Biochemist: Which surface of this bacterial toxin does the binder cover?

Structural biologist: The toxin's N-terminal loop and strand, the faces of two helices, and part of a later strand. Structures here are computed, and so is every judgment that binding rises, falls or holds; nothing is measured.

Biochemist: The target sequence is: MPKYILSTEAQNSLKGIQKFSKENFGKNRTKLYLEELRKQLKALAENPSLGVVREDLKVGFYSHFTGSHTIYYRIPPEYIDIIDVLHQSMDPSRHISN

The starting 80-residue minibinder, our first template, is: MKELIKKLVRQFFVLQDIFGDDDPEDIVDVFNEIVYIYFNGSPSTREYILKSIKEIEKEYPVPVAERVKSRLKKLGLKVD

Modelled complex:
Amino acid sequence: MPKYILSTEAQNSLKGIQKFSKENFGKNRTKLYLEELRKQLKALAENPSLGVVREDLKVGFYSHFTGSHTIYYRIPPEYIDIIDVLHQSMDPSRHISN
Amino acid sequence: MKELIKKLVRQFFVLQDIFGDDDPEDIVDVFNEIVYIYFNGSPSTREYILKSIKEIEKEYPVPVAERVKSRLKKLGLKVD
Repeated sequence: MPKYILSTEAQNSLKGIQKFSKENFGKNRTKLYLEELRKQLKALAENPSLGVVREDLKVGFYSHFTGSHTIYYRIPPEYIDIIDVLHQSMDPSRHISN
Repeated sequence: MKELIKKLVRQFFVLQDIFGDDDPEDIVDVFNEIVYIYFNGSPSTREYILKSIKEIEKEYPVPVAERVKSRLKKLGLKVD
């Protein structure tokens, strides 16, 4: 069983981050950035307590700030459920609703 | 179960598309879970995995889709 599972929204967000970063910073820098983001997803799955409670968004929701993006997640048994990955400038209440 | 299967198949595709050259542990974990479900599931579960691959591959470049399918075929999944 994988330790984190990406929602459809989170998967689309990762693809969007890749596209934007390639267009603005090039392939090599984008690969390094996305690799770092992936390492943060893995670290969070290994220690879900790194994040903070976000009941203002929905009961059972958490967030973890990684510098440029914030990871939003739930903690079911055995894995973490990645709700979305949003740039730090974005308002989660406009992007995380169901 | 069907939503989880579809999420796992999509996750393998997106991680293969973004990170496929490196094969990190968390990508391998998704791959292994798909293989496990295929061989330990019902015939309808296996058909749903294959259907999901067929639907999702259309969202990705042909080289990515062929790489995903080739990896699954090597483990004995009946992927077209």

Step one makes the binder mutations D26Y and V30A. What happens?

Structural biologist: Asp26 hydrogen-bonds to target Tyr4 and forms a salt bridge with target Arg38, while Val30 rests on target Pro2. Predicted affinity is lower. The binder shifts, Tyr26 lies against target Glu35 and Arg38 without either bond, and Ala30 has no stable partner. Either loss could be responsible.

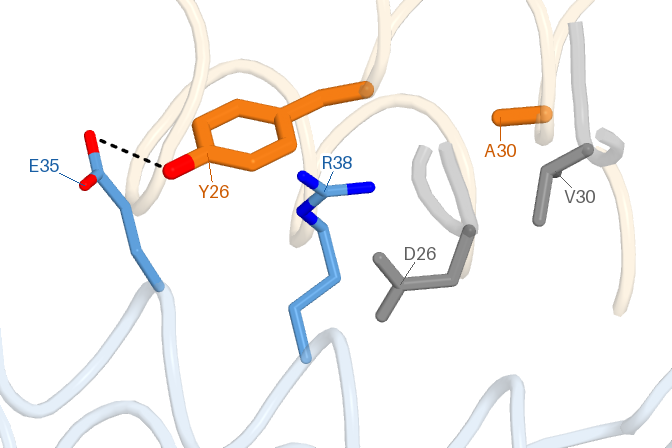
D26Y and V30A near target Glu35 and Arg38, with the old binder overlaid on the new pose, old side chains gray, new ones orange and target residues blue. Only one of the repeated predictions is pictured each time, with dashes for its possible hydrogen bonds; the description keeps to bonds found in a majority of the models.

Biochemist: What about Q11H with E33G?

Structural biologist: Binder Gln11, in the first helix, hydrogen-bonds to the backbone of target Tyr4 and Leu6. Glu33, in the second, bonds to that of target Met1. Predicted affinity is far lower. No reliable pose emerges, perhaps because two backbone anchors are disturbed together.

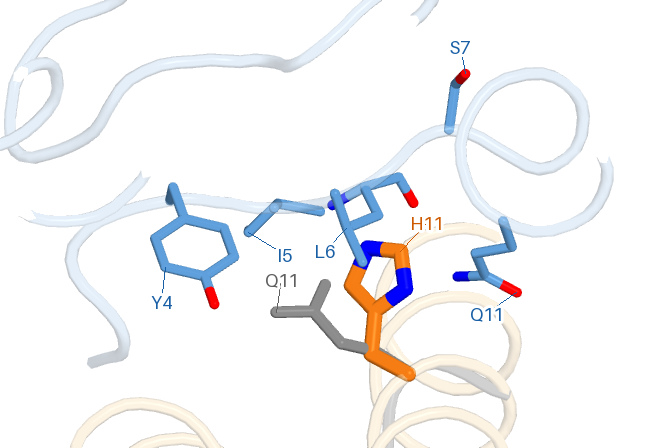
Q11H overlaid on the earlier pose, near target Tyr4, Ile5 and Leu6.

Biochemist: And Q11N?

Structural biologist: Besides its hydrogen bonds, binder Gln11 packs against target Ile5 and Leu6. The mutation gives lower predicted affinity. Asparagine keeps both bonds but loses the Leu6 packing, suggesting that length matters along with the amide.

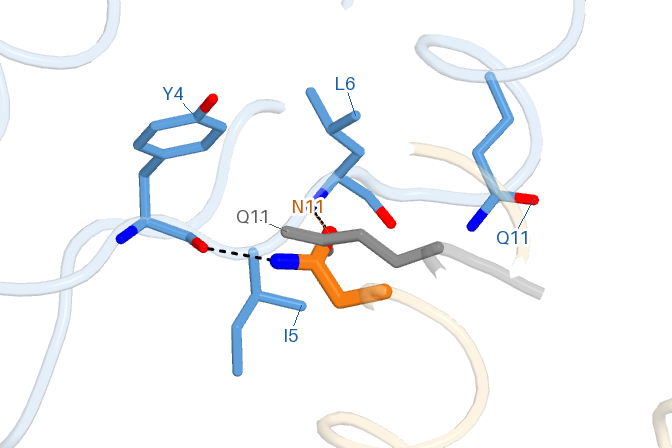
Q11N beside target Tyr4, Ile5 and Leu6.

Biochemist: How does K7Y fare?

Structural biologist: Lys7, in the first helix, leans on target Ile5. Predicted affinity ends up much lower, with no dependable pose. A rigid, uncharged ring may fit poorly where a flexible, positive chain lay.

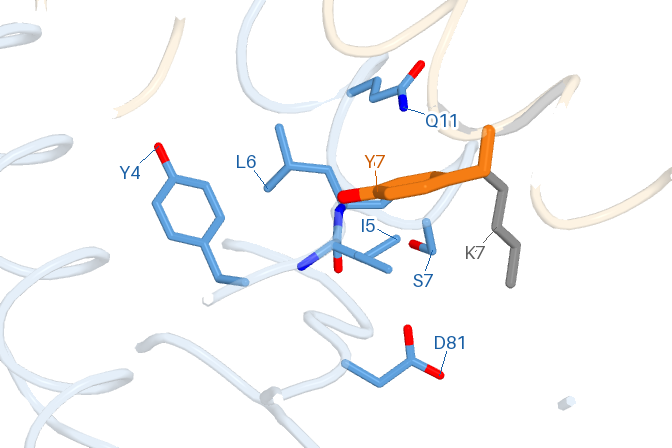
K7Y overlaid on the earlier pose, near target Ile5, Leu6 and Asp81.

Biochemist: Next come L8D and I18L.

Structural biologist: Leu8 touches target Pro2, and Ile18 sits against target Leu14 and Leu34. Together they leave predicted affinity far lower and the pose uncertain. A charge at a nonpolar contact is probably costly, but leucine's different branching could also hurt.

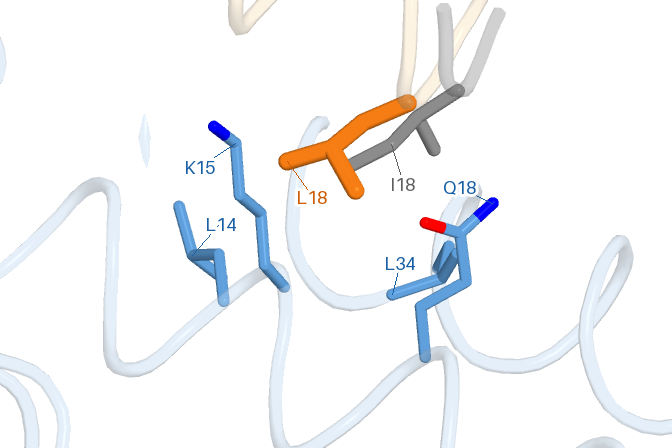
I18L near target Leu14 and Leu34.

Biochemist: What does K7R do?

Structural biologist: It replaces the lysine resting on target Ile5. Predicted affinity is higher, and this becomes the template. Arg7 hydrogen-bonds to the target Leu6 backbone and forms a salt bridge with target Asp81. Its long reach and several hydrogen-bond donors likely let it serve both.

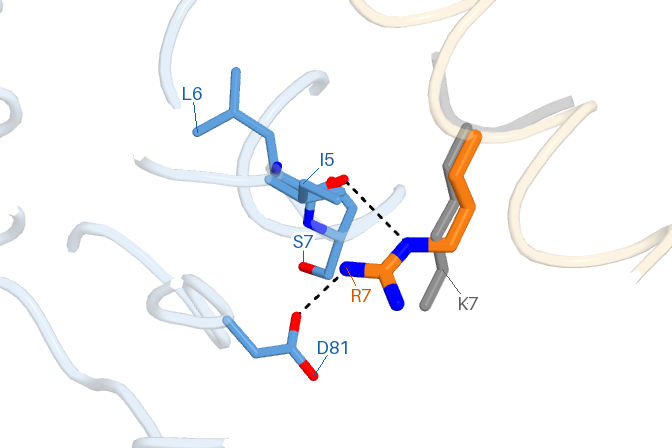
K7R near target Ile5, Leu6 and Asp81.

Biochemist: Then Q11E with F19W?

Structural biologist: Binder Gln11 holds the target strand, while Phe19 contacts target Leu34, Glu35 and Arg38. The pair has lower predicted affinity. Glu11 keeps the Leu6 bond but loses the one to Tyr4, plausibly because it lacks the amide's donor. Trp19 gains a bond to the Leu34 backbone and leaves Glu35. Their separate effects are unknown.

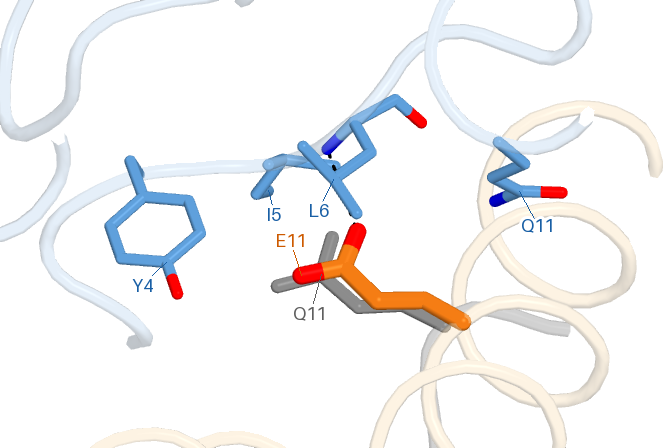
Q11E beside target Tyr4, Ile5 and Leu6.

Biochemist: What comes of E33L?

Structural biologist: Glu33 bonds to the target Met1 backbone and packs against Met1 and Pro2. With leucine, predicted affinity is lower. Only the Pro2 contact survives, so the chain end seems to favor a hydrogen-bond acceptor.

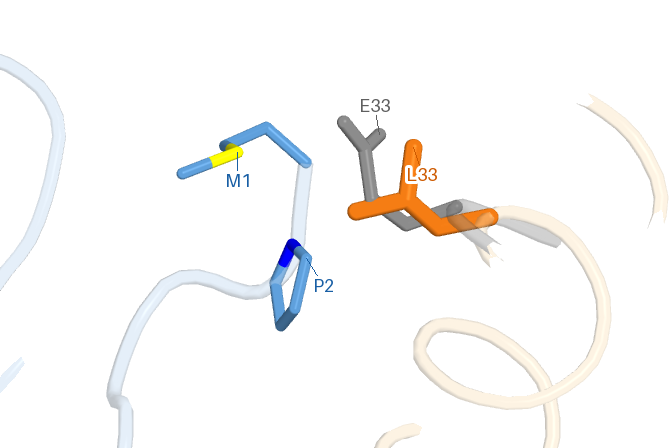
E33L near target Met1 and Pro2.

Biochemist: And I18H?

Structural biologist: Ile18 covers target Leu14 and Leu34. Predicted affinity comes out far lower. Histidine hydrogen-bonds to target Gln18 and still touches Leu34, but leaves Leu14. The new bond apparently cannot repay the lost hydrophobic fit.

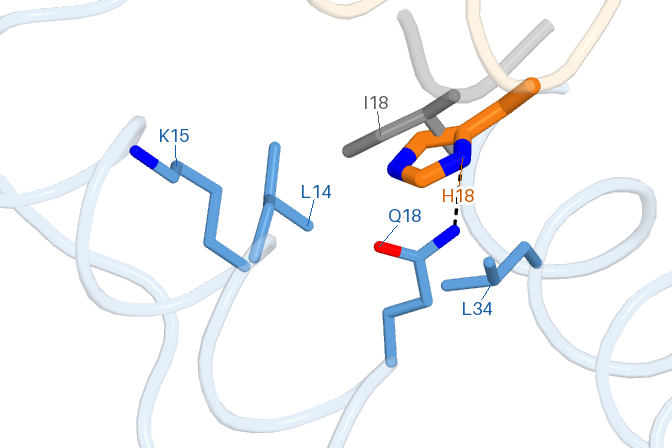
I18H among target Leu14, Gln18 and Leu34.

Biochemist: The next step pairs R10E with D26V.

Structural biologist: Arg10 lies against target Gln11, and Asp26 bonds to target Tyr4 and Arg38. The result is much lower predicted affinity. Glu10 keeps its contact, whereas Val26 merely touches Arg38. I suspect the lost aspartate bonds, though the charge reversal may contribute.

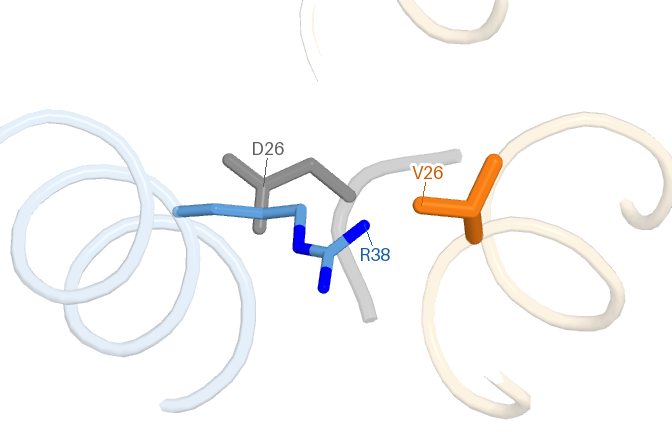
D26V near target Arg38, with the old binder overlaid on the new pose.

Biochemist: What about I18T?

Structural biologist: Again the isoleucine spanning target Leu14 and Leu34 goes. Predicted affinity is far lower. Threonine reaches only Leu34 and is probably too small and polar for this patch.

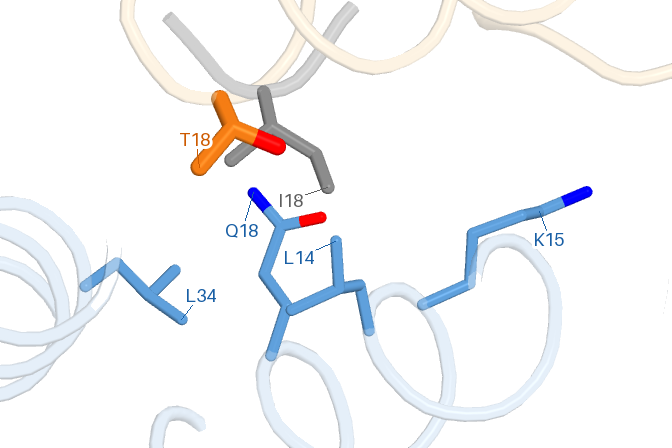
I18T near target Leu14 and Leu34.

Biochemist: And I18V with E33R?

Structural biologist: These alter the contact with the target's two leucines and the bond to its Met1. Much lower predicted affinity follows. Val18 touches both leucines and target Lys15. Arg33 still packs against Met1 and Pro2 but makes no hydrogen bond, and binder Arg7 loses its backbone bond too. Neither mutation can be singled out.

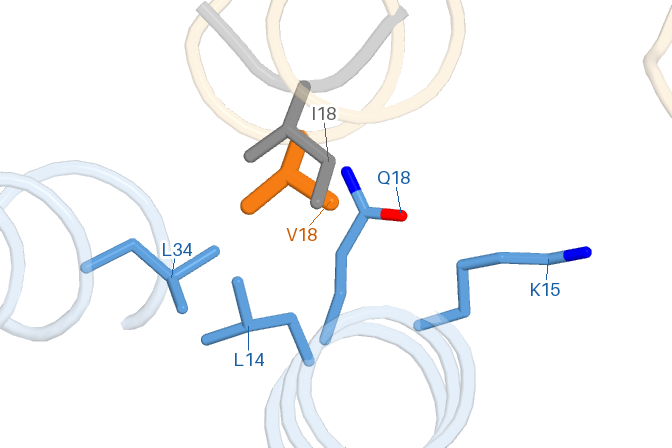
I18V near target Leu14, Lys15 and Leu34.

Biochemist: What does Q11H do by itself?

Structural biologist: It removes the amide bonded to target Tyr4 and Leu6. Predicted affinity is far lower, with no trustworthy pose. Histidine alone is therefore enough to do the damage, presumably because its ring cannot match glutamine's geometry.

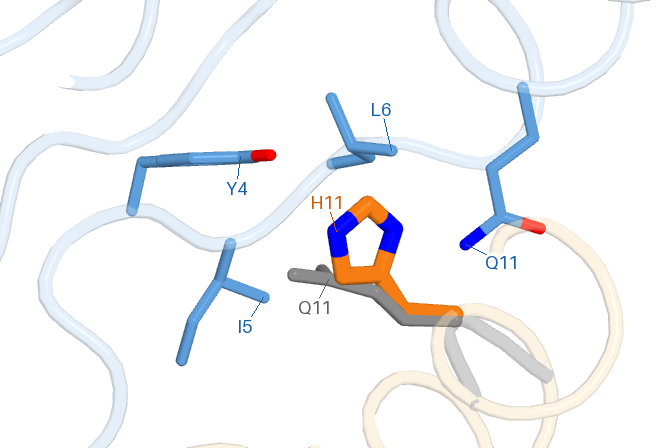
Q11H overlaid on the earlier pose, beside target Tyr4, Ile5 and Leu6.

Biochemist: How about L15V with V30A?

Structural biologist: Leu15 grazes target Tyr4 and Leu6, and Val30 meets target Pro2. Here predicted affinity is much lower. Val15 has no lasting contact, Ala30 hardly reaches Pro2, and binder Arg7 loses its backbone bond. Shrinking both may loosen the packing around the strand.

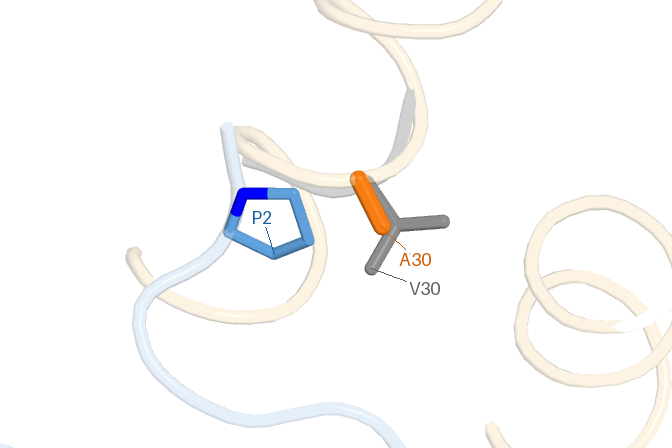
V30A near target Pro2.

Biochemist: Then Q11W with D26Q?

Structural biologist: Binder Gln11 grips the target backbone, and Asp26 holds target Tyr4 and Arg38. Predicted affinity is far lower, and no pose can be trusted. Tryptophan likely crowds the strand, while glutamine lacks the charge for a salt bridge.

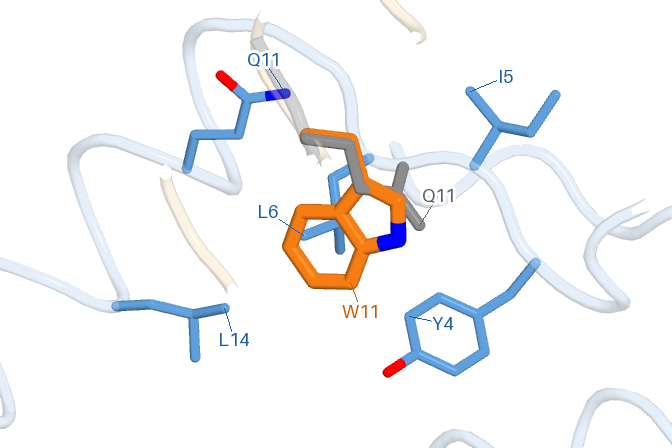
Q11W overlaid on the earlier pose, near target Tyr4, Ile5 and Leu6.

Biochemist: What happens with L15M?

Structural biologist: Leu15 only brushes target Tyr4 and Leu6. Predicted affinity is essentially unchanged, so the template stays. Methionine skims Tyr4 and probably fills similar space.

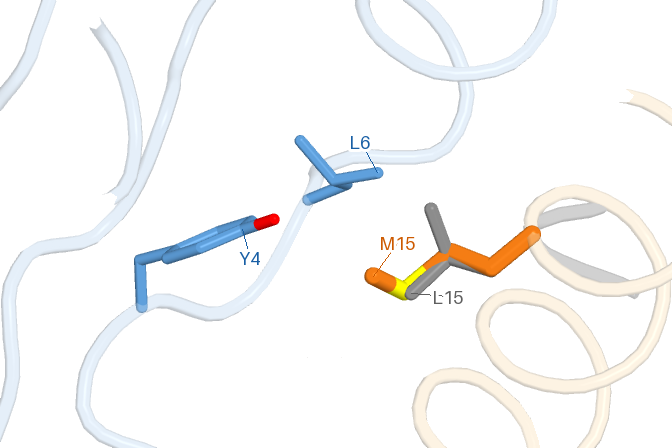
L15M near target Tyr4 and Leu6.

Biochemist: And R10G with N40R?

Structural biologist: Arg10 rests on target Gln11, while Asn40, in the second helix, has no stable target contact. Predicted affinity is far higher, making this the template. Gly10 scarcely touches Gln11, and Arg40 finds no steady partner, so their own contacts don't explain it. Binder Arg7 gains a bond to the target Ile5 backbone and packs against Ser7. Removing a bulky, like-charged neighbor may let it settle, but neither mutation is tested alone.

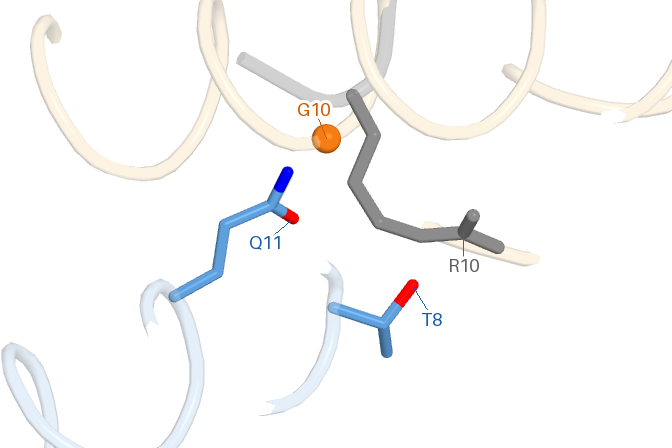
R10G near target Thr8 and Gln11.

Biochemist: What about L4M?

Structural biologist: Leu4 makes glancing contact with target Ile5. Predicted affinity holds about level, and the mutation is not kept. Methionine packs against Ile5, but this peripheral contact seems to add little.

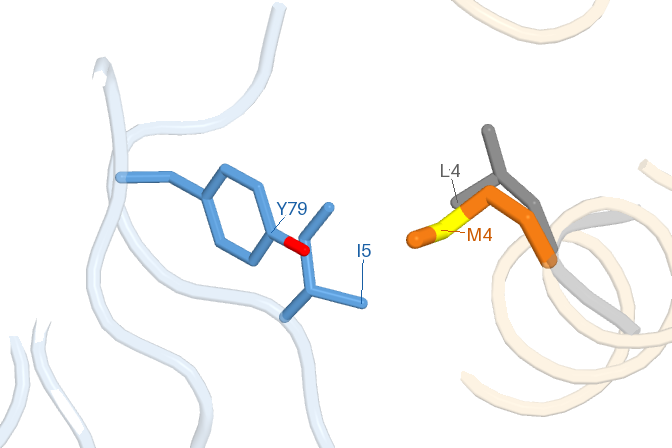
L4M near target Ile5 and Tyr79.

Biochemist: And D29W?

Structural biologist: Asp29 lies just within reach of target Pro2. This step gives lower predicted affinity. Tryptophan packs against target Lys3 and Ile5, but binder Leu8 and Val30 lose Pro2, so the ring probably displaces more useful contacts.

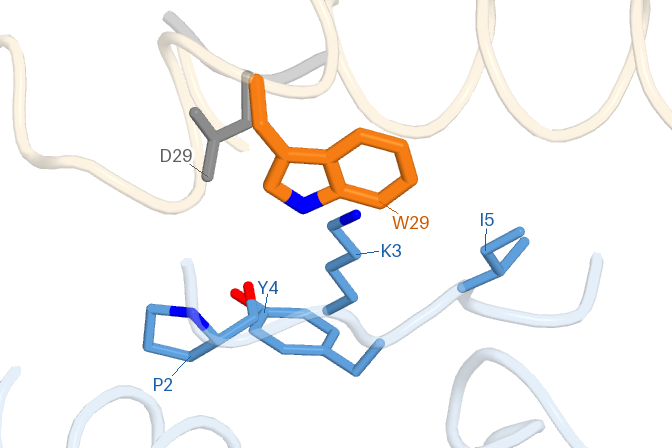
D29W near target Pro2, Lys3 and Ile5.

Biochemist: Which design is best overall?

Structural biologist: The one carrying K7R, R10G and N40R, with a confidently modelled interface and far higher predicted affinity than the start. Its sequence is: MKELIKRLVGQFFVLQDIFGDDDPEDIVDVFNEIVYIYFRGSPSTREYILKSIKEIEKEYPVPVAERVKSRLKKLGLKVD

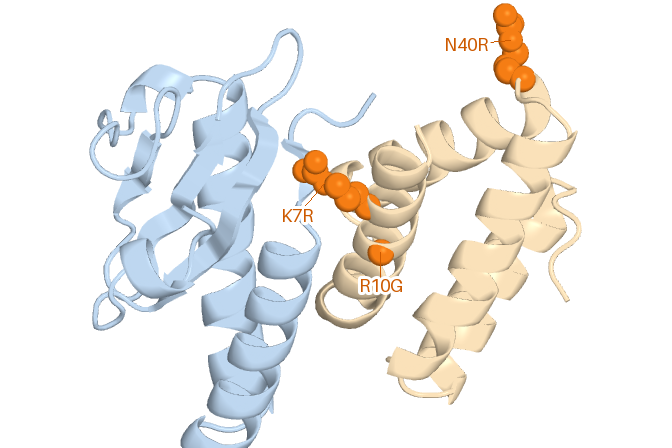
The final complex, target pale blue and binder pale orange, with side chains changed from the start as orange spheres.

Biochemist: So what does this target want from a binder?

Structural biologist: The predictions favor side chains that bond to the backbone of its N-terminal stretch: glutamine at binder position 11, glutamate at 33, and arginine at 7, which also reaches target Asp81. They favor isoleucine at 18 over target Leu14 and Leu34. From paired mutations only, they also favor aspartate at 26 for target Tyr4 and Arg38, nonpolar Leu8 and Val30 around target Pro2, and Gly10 together with Arg40. Methionine is tolerated at 4 and 15. They disfavor the rings tried at 7, 11 and 29, a shorter amide at 11, polar residues at 18, and leucine at 33. An added contact seldom helps when it costs an established one.